# Mutations in an antibody Fv designed against a bacterial UPF0033 domain-containing protein

The target was a bacterial UPF0033 domain-containing protein: MNTVLDKDVLEESERKFRAQEVDKELNLKGKVCPYTFIESMLALEDMEIGDVLRVIVDYPPAVCDVPKSLKNEGYEILDVRPVNETDWAILVKNTEFK

The starting Fv, numbered sequentially along each chain (H: heavy, L: light, target residues unprefixed), was: VH: EVKLHQSGAELVNPGASVKISCKAPGYTSIVNLFEWVKQRPGHGLEWIGEIEDSLNYINYNEKFKDKATFTADTSSNTAYMQLSSLTSDDSAVYYCAKDSFDYWGQGTTVTVSS VL: DIELTQSPSSMYASLGERVTITCKASQDVEGSVNWFQQKPGKSPKTLIYHASFLQDGVPSRFSGSGSGQDYSLIISSLEFEDMGIYYCLQQGKKLSTFGGGTKLELK

In silico complex, binder last:
């Protein structure tokens, strides 16, 4: 069973994705390690404290590695969810604890 | 501590195939990425590849693309690796890992004999 | 293909000693290096990811550093439980490559 891609679960995740309020969206489809993390950091450095970045990835290792690495840098991970059958959204708050 | 459970040791003839299972006890992450690693006796670690079946994502180390085949059973949260056309060079301990190596299985010893 | 060369291939050290193990990549890997510990008869365990980030549950005496092609794992004060084999791994361009390993023995 594909628990993440059940049609009902995916439809609910897509609805929550569309309802997200973000200050910037960063499309990293086609990118792989380490660039998914590096580009996320660069985007956050250009943003105001408290701003919300949404990062879109289609490389499965990045779905694990990017939130883990951003947390280590002091950023807050608000949400990680599938957007469709291939893409994931990572929602990050630009905090001042870095 | 989350541990992955792998199937038991295999003693097989040259030319045969073997299928190793790796079960994650319940869902432990937001993604279901499995890694496979080979370790021959007295040798280091060698990356075989990775699979995320919910995204139809499979990535093989080129060295192993004709040796290993990855599958998964989503209902049981289990990944499988089949090794084909076995030779003595395939005798090794095979490890699975999950979520970019956050969790490791206990290893499965495969011995190819005459 | 990227090759990783670990140095030394084996070493021994005393309890309380500072230990440094190095990993040199054949090309710039931009910090995409992980470190693992494998104790005798056990599965590997992740210590460090992204060159310098400590995995949860790993003692703070472990640290990692490096950039470009040159990376190091450091044990600030060696403990008995730290004996084993240490591996580096690079991840990039959808290929993961392990170094050859460094066996750490107690003097």
């Amino acid at each position: 069973m594909n628990t993440v891609l059940d049609k009902d679960v995916l439809e609910e995740s897509e609805r929550k994705f569309r309802a997200q309020e973000v200050d910037k969206e960063l499309n990293l489809k086609g990118k792989v390690c380490p660039y998914t993390f590096i580009e996320s950091m660069l985007a956050l450095e250009d943003m105001e404290i408290g701003d919300v970045l949404r990062v879109i990835v289609d490389y499965p290792p990045a779905v694990c590695d990017v939130p883990k690495s951003l947390k280590n840098e002091g950023y807050e991970i608000l949400d990680v969810r599938p957007v469709n059958e291939t893409d994931w959204a990572i929602l990050v708050k630009n905090t001042e604890f870095k | 501590e989350v541990k992955l459970h792998q199937s038991g040791a295999e003693l097989v003839n040259p030319g045969a195939s073997v299928k190793i299972s790796c079960k994650a006890p319940g869902y432990t992450s937001i993604v279901n990425l499995f890694e496979w690693v080979k370790q021959r006796p007295g040798h280091g670690l060698e990356w075989i590849g990775e699979i995320e079946d919910s995204l139809n994502y499979i990535n093989y180390n080129e060295k192993f693309k004709d040796k290993a085949t990855f599958t998964a059973d989503t209902s049981s949260n289990t990944a499988y690796m089949q090794l084909s056309s076995l030779t003595s060079d395939d005798s090794a301990v095979y490890y699975c890992a999950k979520d970019s190596f956050d969790y490791w299985g206990q290893g499965t010893t495969v011995t190819v004999s005459s | 293909d990227i090759e990783l060369t670990q140095s030394p291939s084996s070493m021994y050290a005393s309890l309380g000693e500072r230990v440094t193990i190095t990993c040199k990549a054949s090309q710039d890997v931009e910090g995409s290096v992980n470190w693992f510990q494998q104790k005798p008869g056990k599965s590997p365990k992740t210590l460090i990811y992204h060159a310098s980030f400590l995995q949860d549950g790993v003692p703070s005496r472990f640290s990692g550093s490096g950039s470009g092609q040159d990376y190091s794992l450091i044990i600030s004060s060696l403990e008995f439980e730290d004996m084993g084999i240490y591996y580096c791994l690079q991840q990039g361009k959808k290929l993961s490559t392990f170094g050859g390993g460094t066996k750490l023995e107690l003097k």

All structures and effects on binding were computational predictions, not measurements.

Design 1. Computationally, the binder carrying H:N56→G bound far more favorably than the starting Fv, the initial incumbent. In CDR-H2, the asparagine had made no stable target contact, and the glycine only grazed N2, so contacts did not explain the gain. Glycine may have allowed the loop a more suitable backbone conformation. The mutation was carried forward.

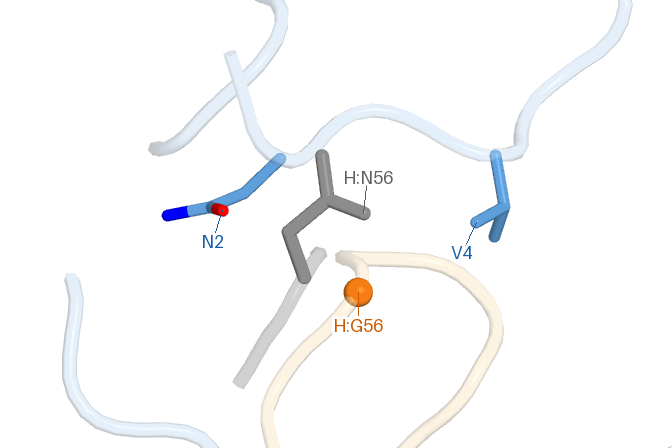
H:N56→G with target residues N2 and V4, showing the old side chain in gray, the new residue in orange and the target in blue. Each close-up shows one of several predicted models, with close polar atoms joined by dashes; the text follows the consensus of the predictions, so the two can differ.

Design 2. The predicted affinity of the L:E30→Y variant came out behind the incumbent's. The CDR-L1 glutamate had rested against Y35, whereas the tyrosine covered both P34 and Y35. H:D53 also gained contact with T3, and H:S54 with L5. These additions left the decline unexplained, although a charged residue may have suited this site better than a bulky ring.

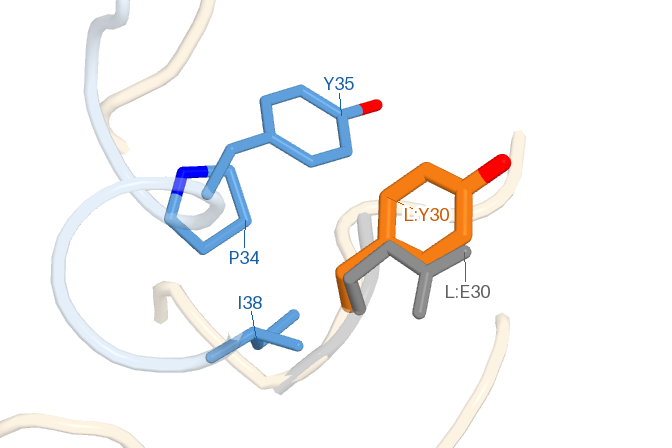
L:E30→Y with target residues P34, Y35 and I38.

Design 3. With H:D102→Q, the complex was expected to form far less readily than the incumbent's. The CDR-H3 aspartate had formed a salt bridge with K68 on a target helix, and the variant could not be placed reliably on the target. Glutamine can form hydrogen bonds but is neutral and longer, which suggested that a well-positioned negative charge anchored the interface.

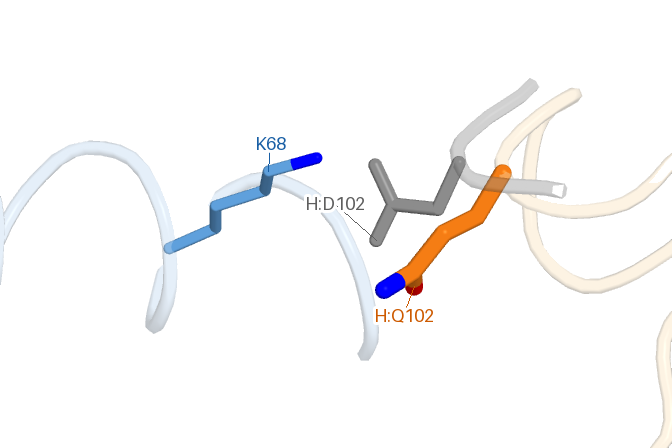
H:D102→Q with target residue K68.

Design 4. Against the incumbent, L:Y49→D was computed to be far worse. The framework tyrosine had lain against K68, and no dependable binding orientation emerged without it. Although aspartate could in principle pair with lysine, it probably could not replace the broad surface that the ring offered to the lysine's hydrocarbon chain.

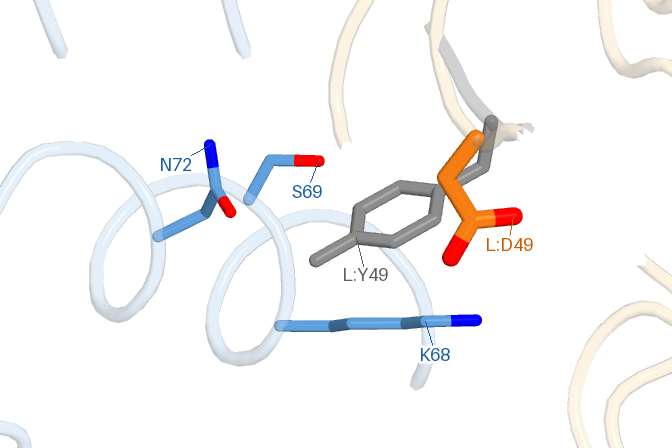
L:Y49→D, overlaid on the incumbent's pose, with target residues K68, S69 and N72.

Design 5. In the model, the binder carrying L:K93→L bound comparably to the incumbent. This CDR-L3 position kept its backbone-to-backbone hydrogen bond with C33, and the leucine added packing against Y35. Meanwhile, H:V31 lost contact with W88 and H:S100 lost its hydrogen bond to D65. The gain and losses may have cancelled out, and the mutation was not kept.

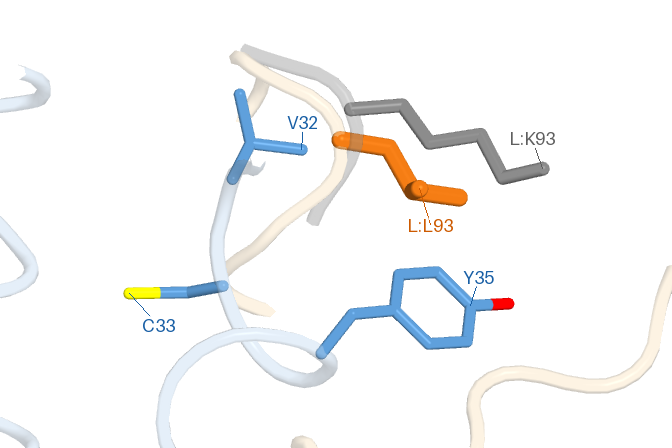
L:K93→L with target residues V32, C33 and Y35.

Design 6. The computed affinity of the H:D53→E variant fell far behind the incumbent's. The CDR-H2 aspartate had only brushed V4, and the glutamate was similarly marginal at M1 and N2. The hydrogen bond from H:S100 to D65 disappeared, but design 5 had tolerated that loss. The contacts thus offered little explanation; the shorter acid may have supported the loop's shape.

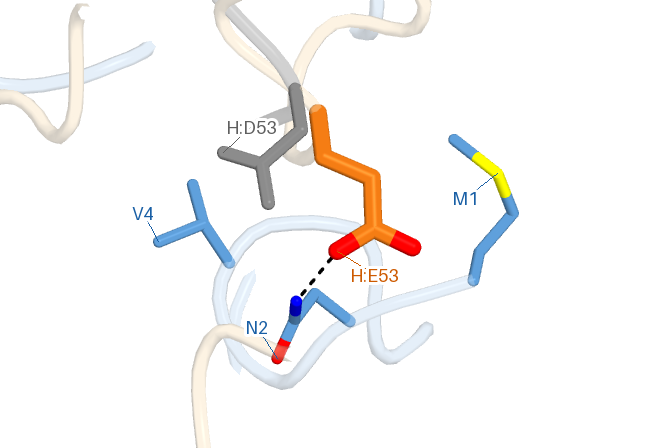
H:D53→E with target residues M1, N2 and V4.

Design 7. After L:K93→I, the complex was predicted to form less readily than the incumbent's. The backbone hydrogen bond with C33 gave way to packing against V32. L:H50 gained packing and a hydrogen bond at D65, but H:E52 lost P60, H:S100 lost its bond to D65, and L:K94 lost V32. Since leucine had been tolerated, the likely cause was not the missing charge but isoleucine's branching next to the backbone.

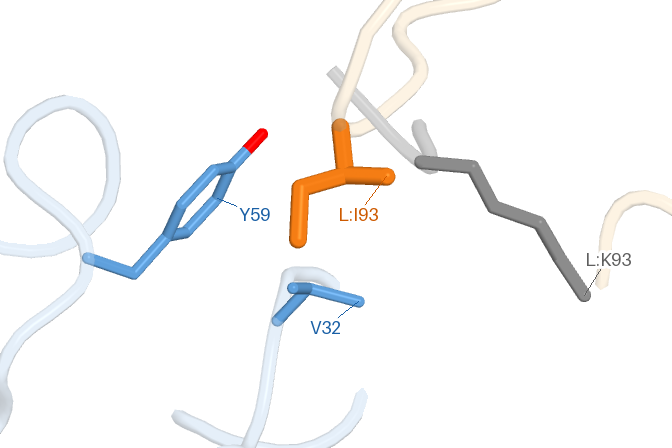
L:K93→I with target residues V32 and Y59, the incumbent overlaid on the variant's pose.

Design 8. L:S32→N gave worse modelled binding than the incumbent. The CDR-L1 serine had sat against P34. The asparagine retained that contact, touched C33 and hydrogen-bonded to its backbone, while H:E52 reached W88 and H:S54 formed a backbone hydrogen bond with L5. The richer contacts did not account for the result, though fitting a larger polar group here may have carried a cost.

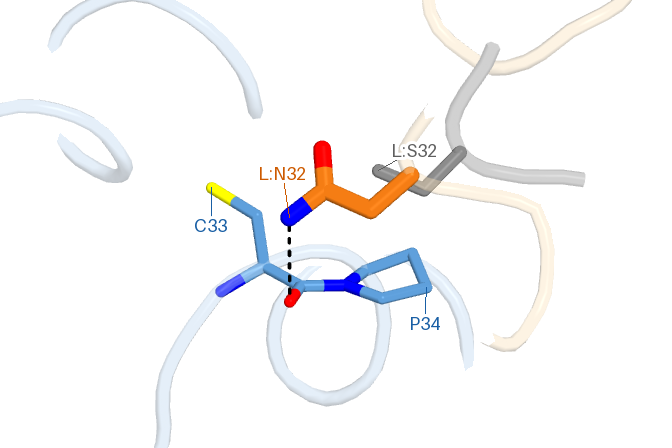
L:S32→N with target residues C33 and P34.

Design 9. Computationally, the binder carrying H:L55→H bound more favorably than the incumbent. The CDR-H2 leucine had contacted W88 alone, whereas the histidine also reached the loop residues E85 and T86. A polar ring plausibly suited this mixture of aromatic and polar neighbors. H:I30 gained contact with R81, and H:S100 lost its hydrogen bond to D65. This design became the incumbent.

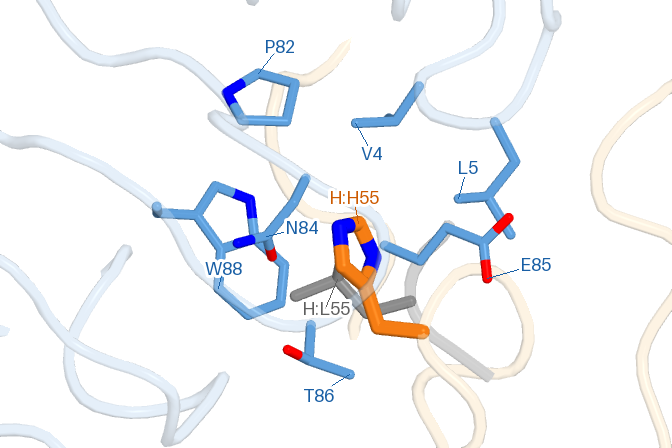
H:L55→H with nearby target residues, including E85, T86 and W88.

Design 10. The predicted affinity of the H:I30→D variant came out about even with the incumbent's. In CDR-H1, the aspartate preserved the packing against strand residues V80 and R81 and the backbone hydrogen bond to W88, and it added P82. Tolerance of such different chemistry suggested that placement mattered more here than hydrophobicity. The isoleucine was retained.

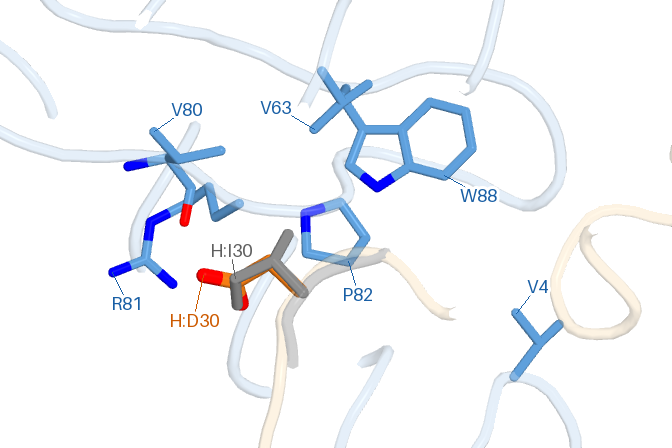
H:I30→D with nearby target residues, including V80, R81, P82 and W88.

Design 11. With H:L33→Y, the complex was expected to form less readily than the incumbent's. The CDR-H1 leucine had touched both P60 and P61, but the tyrosine met only P61. Contacts of H:I30 with R81, H:V31 with P60 and H:Y57 with P61 also vanished. The larger ring probably crowded the residues fitted around the two prolines.

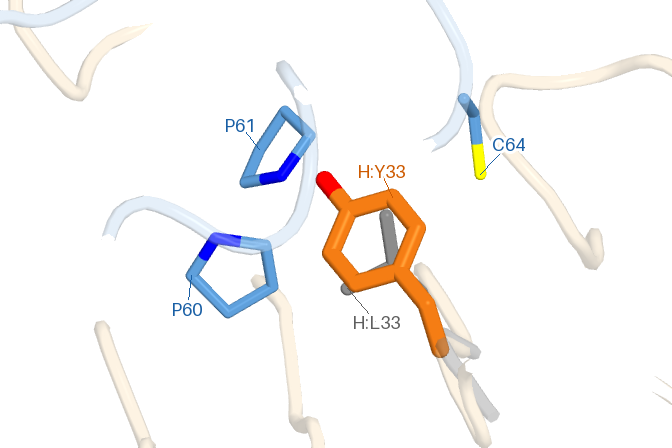
H:L33→Y with target residues P60, P61 and C64.

Design 12. Relative to the incumbent, H:Y57→R was computed to be far worse. The CDR-H2 tyrosine had spanned Y59, P60 and P61. The arginine instead hydrogen-bonded to the backbones of D58 and T86 and lay against P60 and W88, and the binder shifted on the target. H:S54 gained a hydrogen bond to W88 and H:H55 engaged P82 and N84, but H:I30 lost its bond to W88, and both H:V31 and H:E52 left P60. The new polar contacts apparently could not replace the aromatic fit over the prolines.

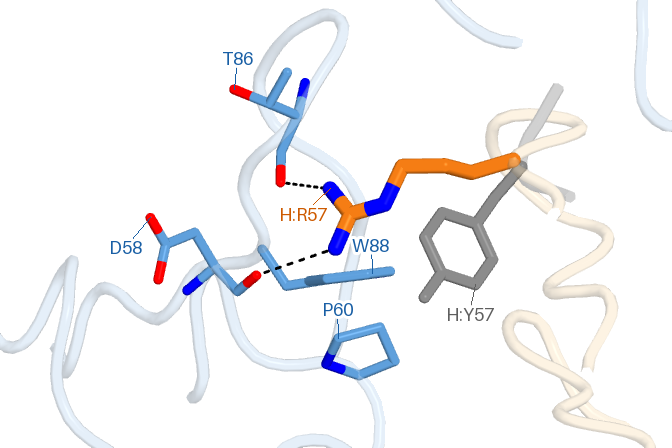
H:Y57→R with target residues D58, P60, T86 and W88, the incumbent overlaid on the variant's pose.

Design 13. In the model, the binder carrying H:S100→M bound more favorably than the incumbent. The CDR-H3 serine, already without its hydrogen bond to D65, had touched only C64. The methionine extended along the helix across P61, C64 and D65, and its flexible, nonpolar chain probably filled space that serine had left open. The mutation was carried forward.

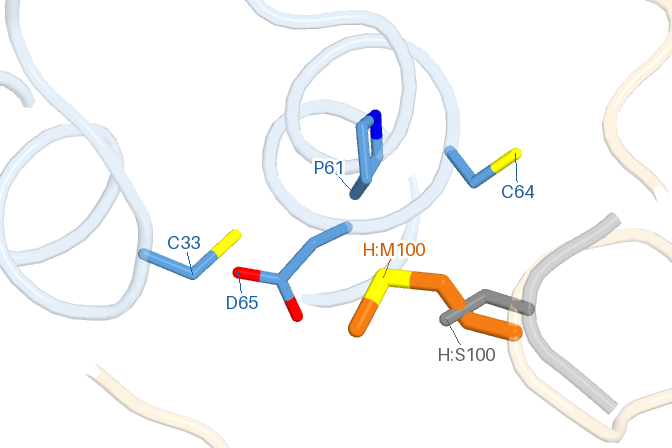
H:S100→M with target residues C33, P61, C64 and D65.

Design 14. The computed affinity of the L:F53→R variant trailed the incumbent's. The CDR-L2 phenylalanine had nestled among F37, S69, N72 and E73. The arginine kept N72 and formed a salt bridge with E73, but gave up F37 and S69. The charge pair appeared to be worth less than a ring bridging the two helices.

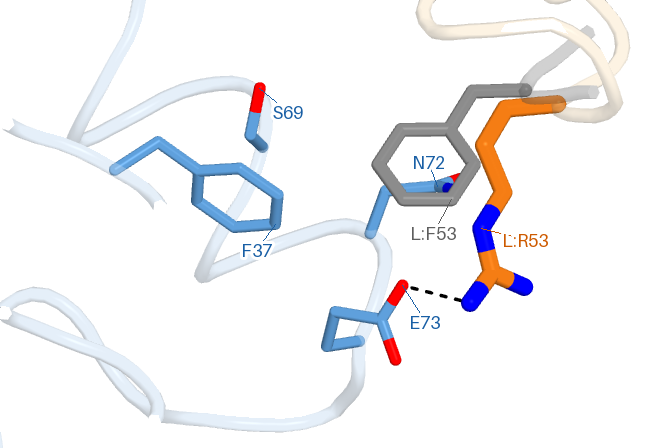
L:F53→R with target residues F37, S69, N72 and E73.

Design 15. After L:L54→T, the complex was predicted to form about as readily as the incumbent's. Both residues at this CDR-L2 position made only glancing contact with N72, consistent with a side chain that contributed little to the interface. The mutation was not kept.

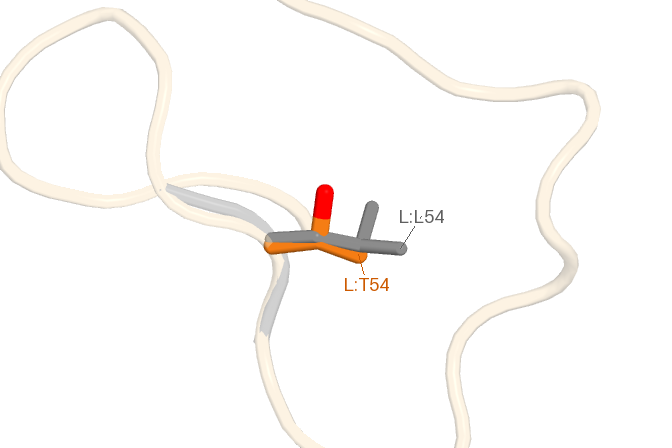
L:L54→T, with no target residue near enough to be drawn.

Design 16. H:D99→I gave far worse modelled binding than the incumbent. The CDR-H3 aspartate had rested against C64, and the variant yielded no trustworthy placement on the target. That contact alone hardly explained so large an effect. The aspartate may have helped to organize the short loop in a way that a branched, nonpolar residue could not.

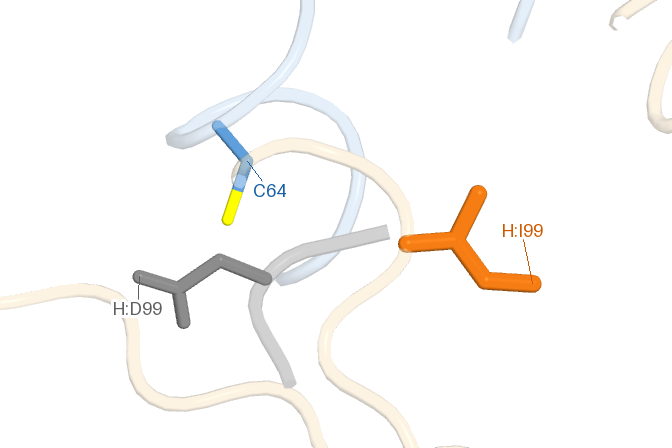
H:D99→I, overlaid on the incumbent's pose, with target residue C64.

The best design combined H:N56→G, H:L55→H and H:S100→M. Its interface was modelled with confidence, and it was predicted to bind far better than the starting Fv. Its sequence was: VH: EVKLHQSGAELVNPGASVKISCKAPGYTSIVNLFEWVKQRPGHGLEWIGEIEDSHGYINYNEKFKDKATFTADTSSNTAYMQLSSLTSDDSAVYYCAKDMFDYWGQGTTVTVSS VL: DIELTQSPSSMYASLGERVTITCKASQDVEGSVNWFQQKPGKSPKTLIYHASFLQDGVPSRFSGSGSGQDYSLIISSLEFEDMGIYYCLQQGKKLSTFGGGTKLELK

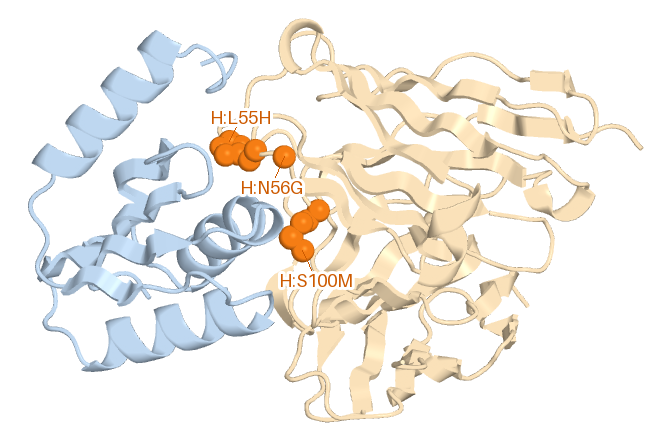
The final complex, with the target in pale blue, the binder in pale orange and the mutated side chains as orange spheres.

Overall, the predictions favored a binder that held K68 with an acid at H:102 and an aromatic ring at L:49, and that placed another ring at L:53 between F37 and the helix bearing S69 and E73. Along Y59 to D65, they favored tyrosine at H:57, a moderately sized aliphatic residue at H:33, aspartate at H:99 and a long, flexible nonpolar chain at H:100. CDR-H2 fared best with a polar ring at H:55 facing E85, T86 and W88, and with glycine at H:56 and aspartate at H:53, although those two scarcely met the target. H:30 and L:54 tolerated the mutations tried. The predictions disfavored extra bulk at H:33, L:30 and L:32, branching next to the backbone at L:93, and replacing interface aromatics with charged residues, even where that added hydrogen bonds or a salt bridge.